Substitutions in a minibinder against UPF0340 protein PL11_004445

A proline in a helix, with lysines and an arginine nearby, marked the site on UPF0340 protein PL11_004445 from Lactobacillaceae, the target of a 68-residue minibinder. All structures and binding outcomes here were predicted by computer, and none was measured.

Target sequence: MSLENVKADLDAVLSEYFEEVKYPKNSLFVVGCSTSEIRGAWKGTSSSLDVGKVVYETVMDFLIPRKIEVAIQGCEHINRSLLMERATADRFGYEEVAVVPAMHAGGGTQVAAYQAMNDPVEVEHIQAFGGIDIGGTEIGMHVKFVQIPMRTQQRKVGEANVTCLKSRPKLVGGIRAQYEFTDNNLVE

Starting binder: HRRSPADAAYFRELLAANRAGDEDAVEALGARVPHLSPIDRKQAVDIIRHYWQNGRVPADVLREHGLN

A model of the two together, with the target as the first chain:
């Protein structure tokens, strides 16, 4: 396992994802990432922070040209708070919370993103347009309803399983919708 | 560094979009970045980032990438 393999795996996932999913400009993409799941049993010379740097940089290679904003999920020790640029938080009206990431409270991807961002802040609640979950970190709570899972042909980043999410507007009403519960609702 | 004909055409389009201030053209070109060679992809990301930050690509950035 090498950092080049991690990058190549993530490139494959994101290439397929963004080929299919179209984002509005300035919309929000969320990343959940366990660097330990990426590494698995790997005992190479690369640190969890180095893995986090590759993940963040590779994601930004897709987002910047598309003018998509990023949010990075922290671990449970900081309530899964979301790291983003202050300008992004202000645009969406998100309230800053008083925490910064650490390797043991936020995780390697948030620490790497914090070092790379211009004016990073943590926020508690977002509604992202979609996102990527690397290592089963459970990002669905951060994606606007209705979340739709998307499978990619590349299923892993390093040793970590990957799930992608996109969203669609809610379907409210329609030709088959019912607004009263009657005996007719029991008919197959 | 020598670009393929397809990648060279890409950068000509990007330069034209930049000169015209054509935001929609730059967006369409941004979506095509993954189809570039690895070296050219890195260059295109840098150029487009400057475009979004400044409304146009500074001349010194274009010179750094051999596109003036």
């Amino acid at each position: 396992m090498s950092l080049e393999n991690v990058k190549a795996d993530l490139d494959a996932v994101l290439s397929e994802y963004f080929e299919e999913v179209k984002y509005p400009k300035n919309s929000l993409f969320v990343v959940g990432c366990s660097t330990s799941e990426i590494r698995g049993a790997w005992k190479g010379t690369s640190s969890s922070l180095d893995v986090g740097k590759v993940v963040y940089e590779t994601v930004m290679d897709f987002l910047i040209p598309r003018k998509i904003e990023v949010a990075i999920q922290g671990c449970e020790h900081i309530n899964r708070s979301l790291l983003m640029e202050r300008a992004t938080a202000d645009r969406f009206g998100y309230e800053e919370v008083a925490v910064v990431p650490a390797m043991h409270a936020g995780g390697g991807t948030q620490v790497a993103a914090y070092q790379a961002m211009n004016d990073p802040v943590e926020v508690e609640h977002i509604q992202a347009f979609g996102g990527i979950d690397i290592g089963g970190t459970e990002i669905g709570m951060h994606v606007k309803f209705v979340q739709i899972p998307m499978r990619t042909q590349q299923r892993k980043v390093g040793e970590a399983n990957v799930t992608c999410l996109k969203s669609r507007p809610k379907l409210v009403g329609g030709i088959r919708a019912q607004y009263e519960f009657t005996d007719n609702n029991l008919v197959e | 560094h020598r670009r393929s004909p397809a990648d060279a055409a890409y950068f000509r389009e990007l330069l034209a979009a930049n000169r015209a201030g054509d935001e929609d053209a730059v967006e369409a070109l941004g979506a095509r970045v993954p189809h570039l060679s690895p070296i050219d992809r890195k260059q295109a990301v840098d150029i487009i980032r400057h475009y979004w930050q400044n409304g146009r690509v500074p001349a010194d950035v274009l010179r750094e990438h051999g596109l003036n």

From the binder's second helix, E23 and E27 formed salt bridges with target K25, the backbone of A31 hydrogen-bonded to target R66, and V33 and P34 rested on target P65 and F62, respectively. From its third helix, R41 paired with target D11, while V45, I48, R49 and W52 lay along target I64, P65 and K67.

The first candidate, R41L, ranked far higher than the start and became the incumbent. Leucine gave up the salt bridge to target D11 and packed against target D61, while binder W52 gained a hydrogen bond to the backbone of target P65. The shorter side chain may have let the third helix settle more favorably.

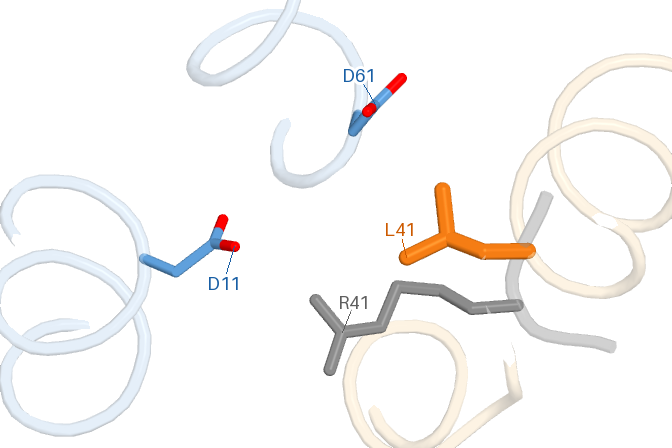
R41L near target D11 and D61, with the old side chain gray, the new one orange and target residues blue. In every panel, a dashed line is a polar contact in that particular model; a bond that most other predictions lack is treated as absent in the text.

With E27W, predicted affinity was far lower. In the incumbent, binder E27 bridged target K22 and K25; with tryptophan, the model could not place the binder reliably. Losing an acid beside these lysines was a plausible cause.

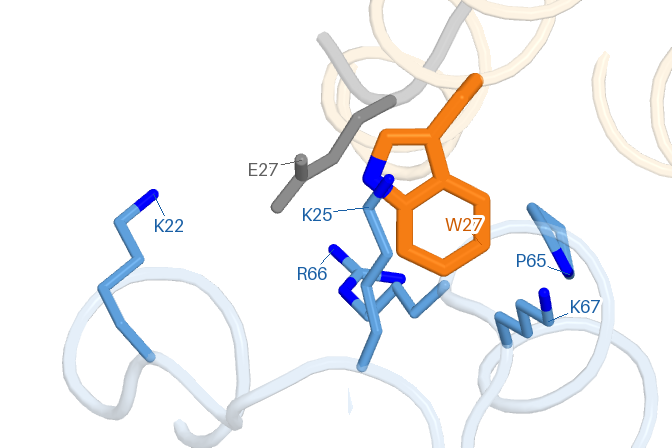
E27W with target K22, K25, P65, R66 and K67.

D24Q and L41Y together ranked far lower. Binder D24 had only grazed target K25, and L41 had rested against target D61. The candidate had no dependable pose. Tyrosine may have been too bulky, but the substitutions were not tested separately.

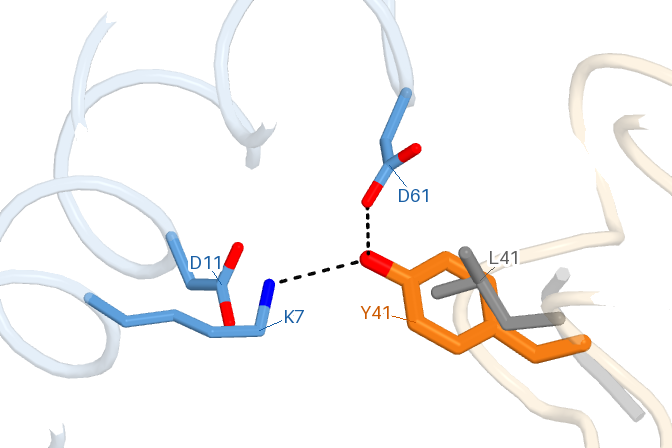
L41Y with target K7, D11 and D61.

E27R made binding much less likely, by the model. It removed the acid that paired with target K22 and K25, and the binder's placement became uncertain. Those lysines would be expected to repel an arginine.

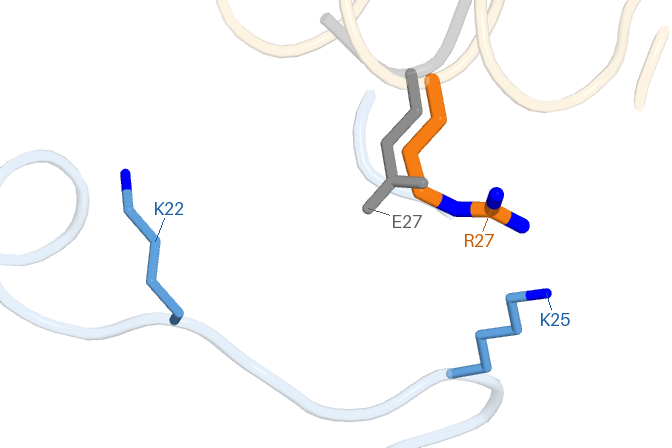
E27R beside target K22 and K25.

P34N ranked higher and was carried forward. Asparagine kept the second helix in contact with target F62 and added a hydrogen bond to target R66. Proline's side chain cannot form such a bond, which probably explained the gain.

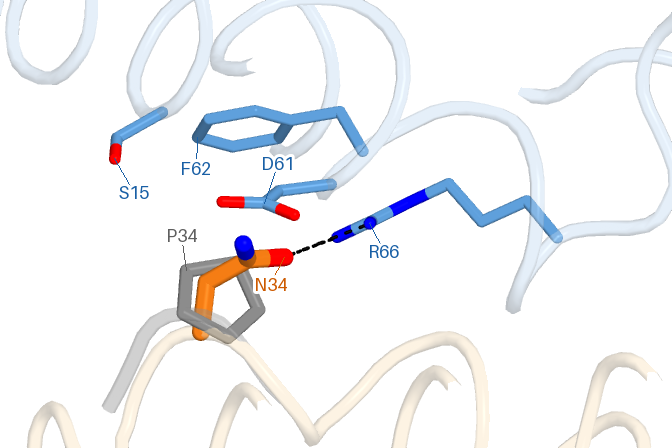
P34N with target S15, D61, F62 and R66.

Pairing A31R with K42R lowered predicted affinity. Binder R31 kept the backbone hydrogen bond to target R66 but brought positive charge close to target K22. On the third helix, K42 had formed a salt bridge with target D61, which R42 scarcely touched. Either change could have accounted for the drop.

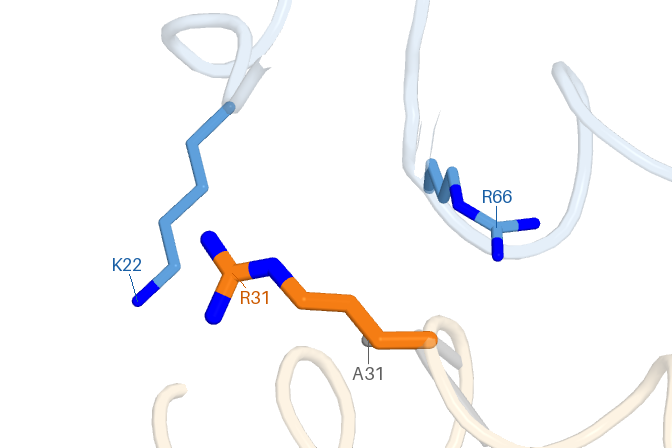
A31R near target K22 and R66.

The I48W candidate ranked far below the incumbent. Both side chains packed against target P65, and the candidate even gained contact between binder V45 and target D61, plus a hydrogen bond from binder W52 to the backbone of target I64. The contacts did not explain the loss.

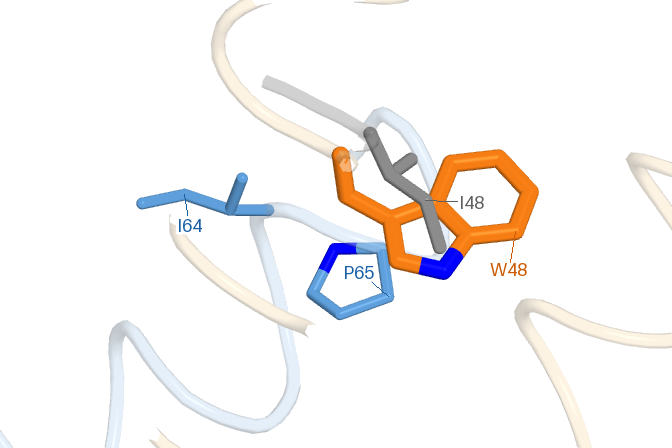
I48W with target I64 and P65.

I48V, at the same position, ranked lower, though less severely. Valine also lay against target P65. With both a larger and a smaller residue faring worse, isoleucine seemed the best fit of the three for the proline ring.

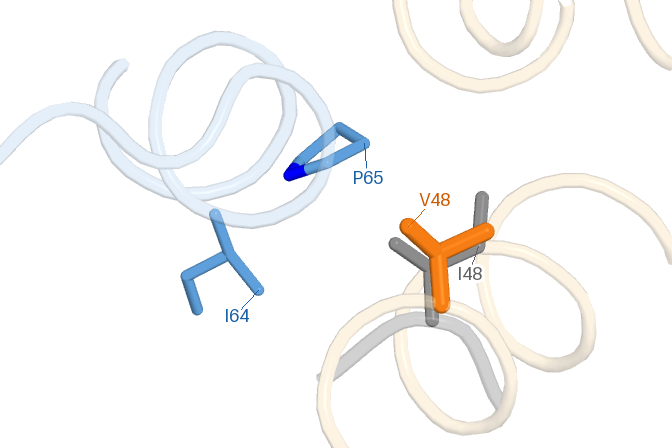
I48V with target I64 and P65.

Predicted affinity fell sharply with V45Y. The binder's valine had nestled against target I64 and P65, and tyrosine left no convincing arrangement of the complex. The space beneath the third helix was perhaps too tight for an aromatic ring.

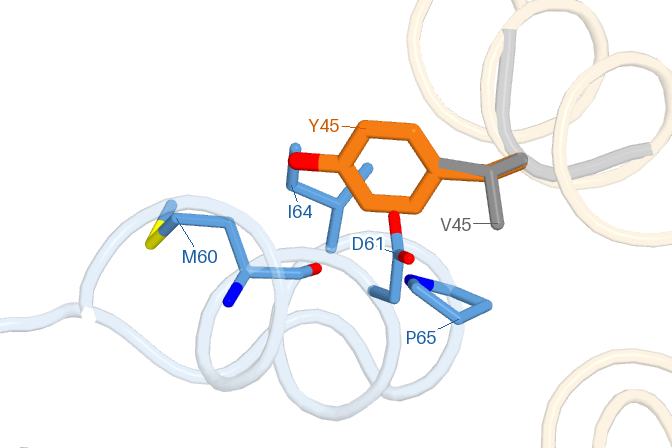
V45Y laid onto the earlier design's pose, with target M60, D61, I64 and P65.

The next candidate combined E27W with A31D and ranked higher, becoming the incumbent. Binder W27 lost the salt bridge to target K25 but packed against both K25 and R66 and hydrogen-bonded to the R66 backbone. Binder D31 kept alanine's backbone bond to target R66, leaned on target K22 and formed salt bridges with both. Elsewhere, binder D24 gained a salt bridge to target K25, H35 a hydrogen bond to target E19, and V45 contact with target D61.

E27W alone had ranked far lower, so aspartate may have supplied the missing negative charge, freeing tryptophan to cover the hydrocarbon stems of the basic side chains. However, A31D was never tried alone, and N34 had been added in the meantime, so the credit could not be divided.

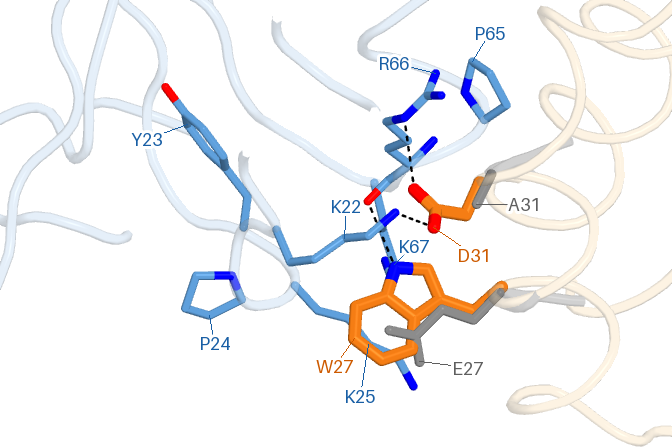
E27W and A31D with target K22, K25, R66 and their neighbors.

A candidate carrying V33L and R49F was far less likely to bind, by the model. Binder V33 had contacted target P65, and R49 target I64; afterward no trustworthy pose emerged. Extra bulk at either position might have disturbed the fit, even against these nonpolar residues.

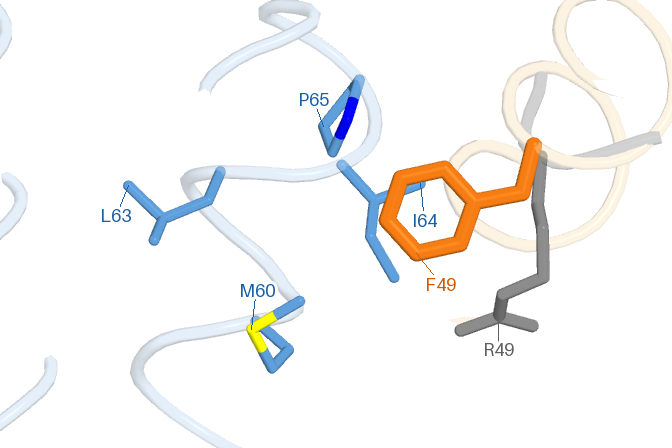
R49F laid onto the earlier design's pose, with target M60, L63, I64 and P65.

H35K left predicted affinity about the same, and the incumbent stayed. The second helix's hydrogen bond to target E19 became a salt bridge, apparently an even trade.

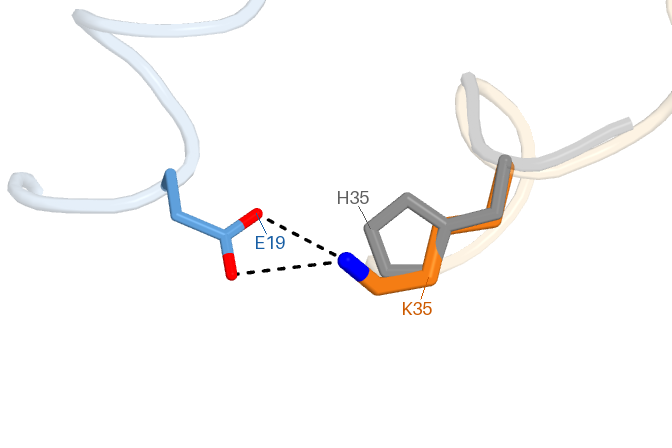
H35K beside target E19.

V45R with I48R ranked far lower. The original residues had covered target P65, with V45 also touching target D61 and I64. The binder now adopted a different pose, with R45 against target G93 and E95, and R48 resting on target R91 and hydrogen-bonding to the D90 and R91 backbones. Long, charged side chains were presumably ill suited to the original nonpolar patch.

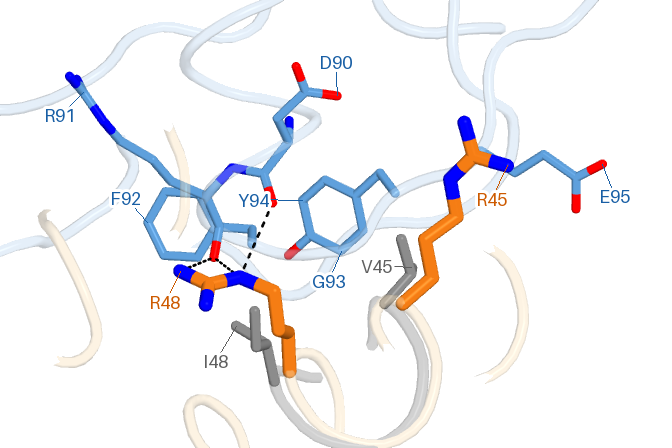
V45R and I48R near target D90 through E95, with the old binder laid onto the new pose.

For D24E with W52V, predicted affinity was much lower. Binder D24 had bridged to target K25, while W52 had bonded to the backbone of target I64 and P65 and lain against target K67. Neither replacement held a stable contact. Binder E23 also lost its bridge to target K25, and W27 shifted from target R66 to P65 and K67. Valine lacks tryptophan's reach and side-chain hydrogen-bond donor, a likely cost, though D24E may have contributed.

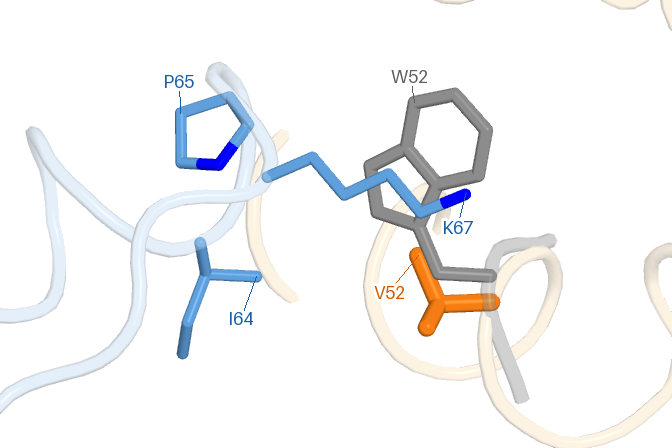
W52V with target I64, P65 and K67.

G30Y ranked far below the incumbent. This second-helix glycine had only brushed target P65 and R66, yet with tyrosine the model found no reliable placement. The light contact may have reflected a close approach with little room for a side chain.

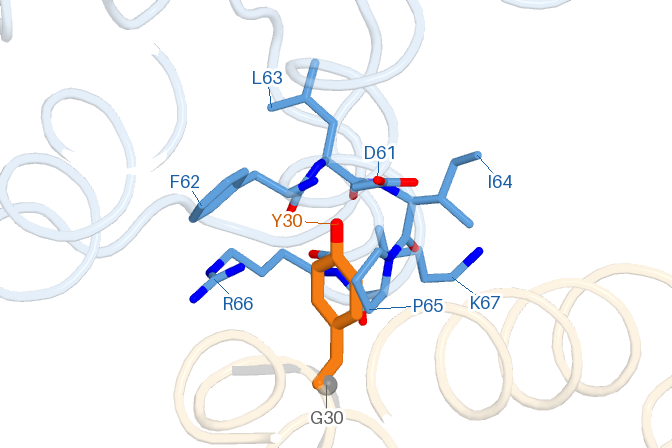
G30Y laid onto the earlier design's pose, with target D61 through K67.

D24G plus K42T was less likely to bind, by the model. Neither new residue kept a steady contact, so the salt bridges to target K25 and D61 were lost. Removing binder K42 also relieved a like-charge approach to target K7, but this seemingly did not offset the pair's costs.

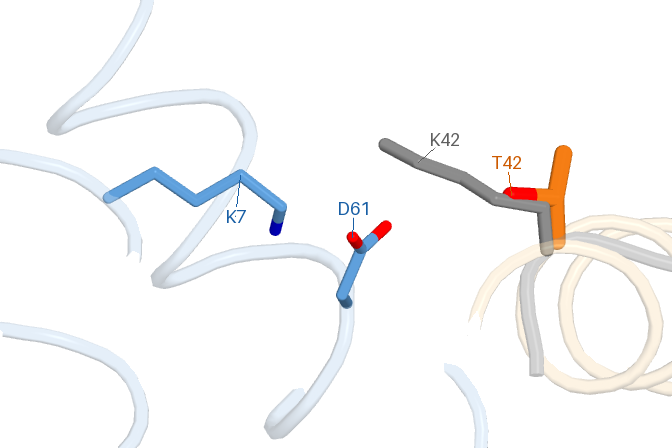
K42T near target K7 and D61.

The best design overall carried E27W, A31D, P34N and R41L. It ranked far higher than the start, and its interface was predicted with confidence.

Final binder: HRRSPADAAYFRELLAANRAGDEDAVWALGDRVNHLSPIDLKQAVDIIRHYWQNGRVPADVLREHGLN

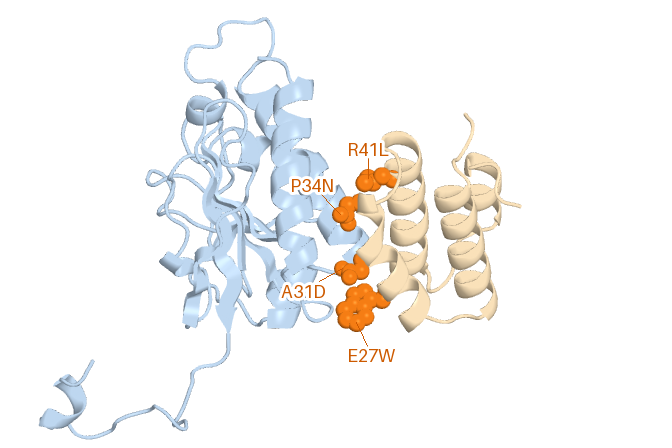
The final complex, with the target pale blue, the binder pale orange and side chains that differ from the start as orange spheres.

Around target I64 and P65, the predictions favored modest aliphatic side chains at binder V33, V45 and I48, flanked by R49 and by W52, which combined packing with hydrogen bonds to the target backbone. They preferred leucine to arginine at binder position 41, and glycine to tyrosine at 30. Facing target K22, K25 and R66, they favored acids at binder positions 23, 24 and 31 and a hydrogen-bonding asparagine at 34; W27 was favored only in a design that also had D31 and N34. Binder K42 supplied a partner for target D61, and histidine or lysine at 35 served about equally for target E19. The predictions argued against positive charge near the target's basic cluster, removing acids there without replacement, adding bulk or charge over its proline, and trimming binder I48 or W52, although several of these lessons rested on paired substitutions.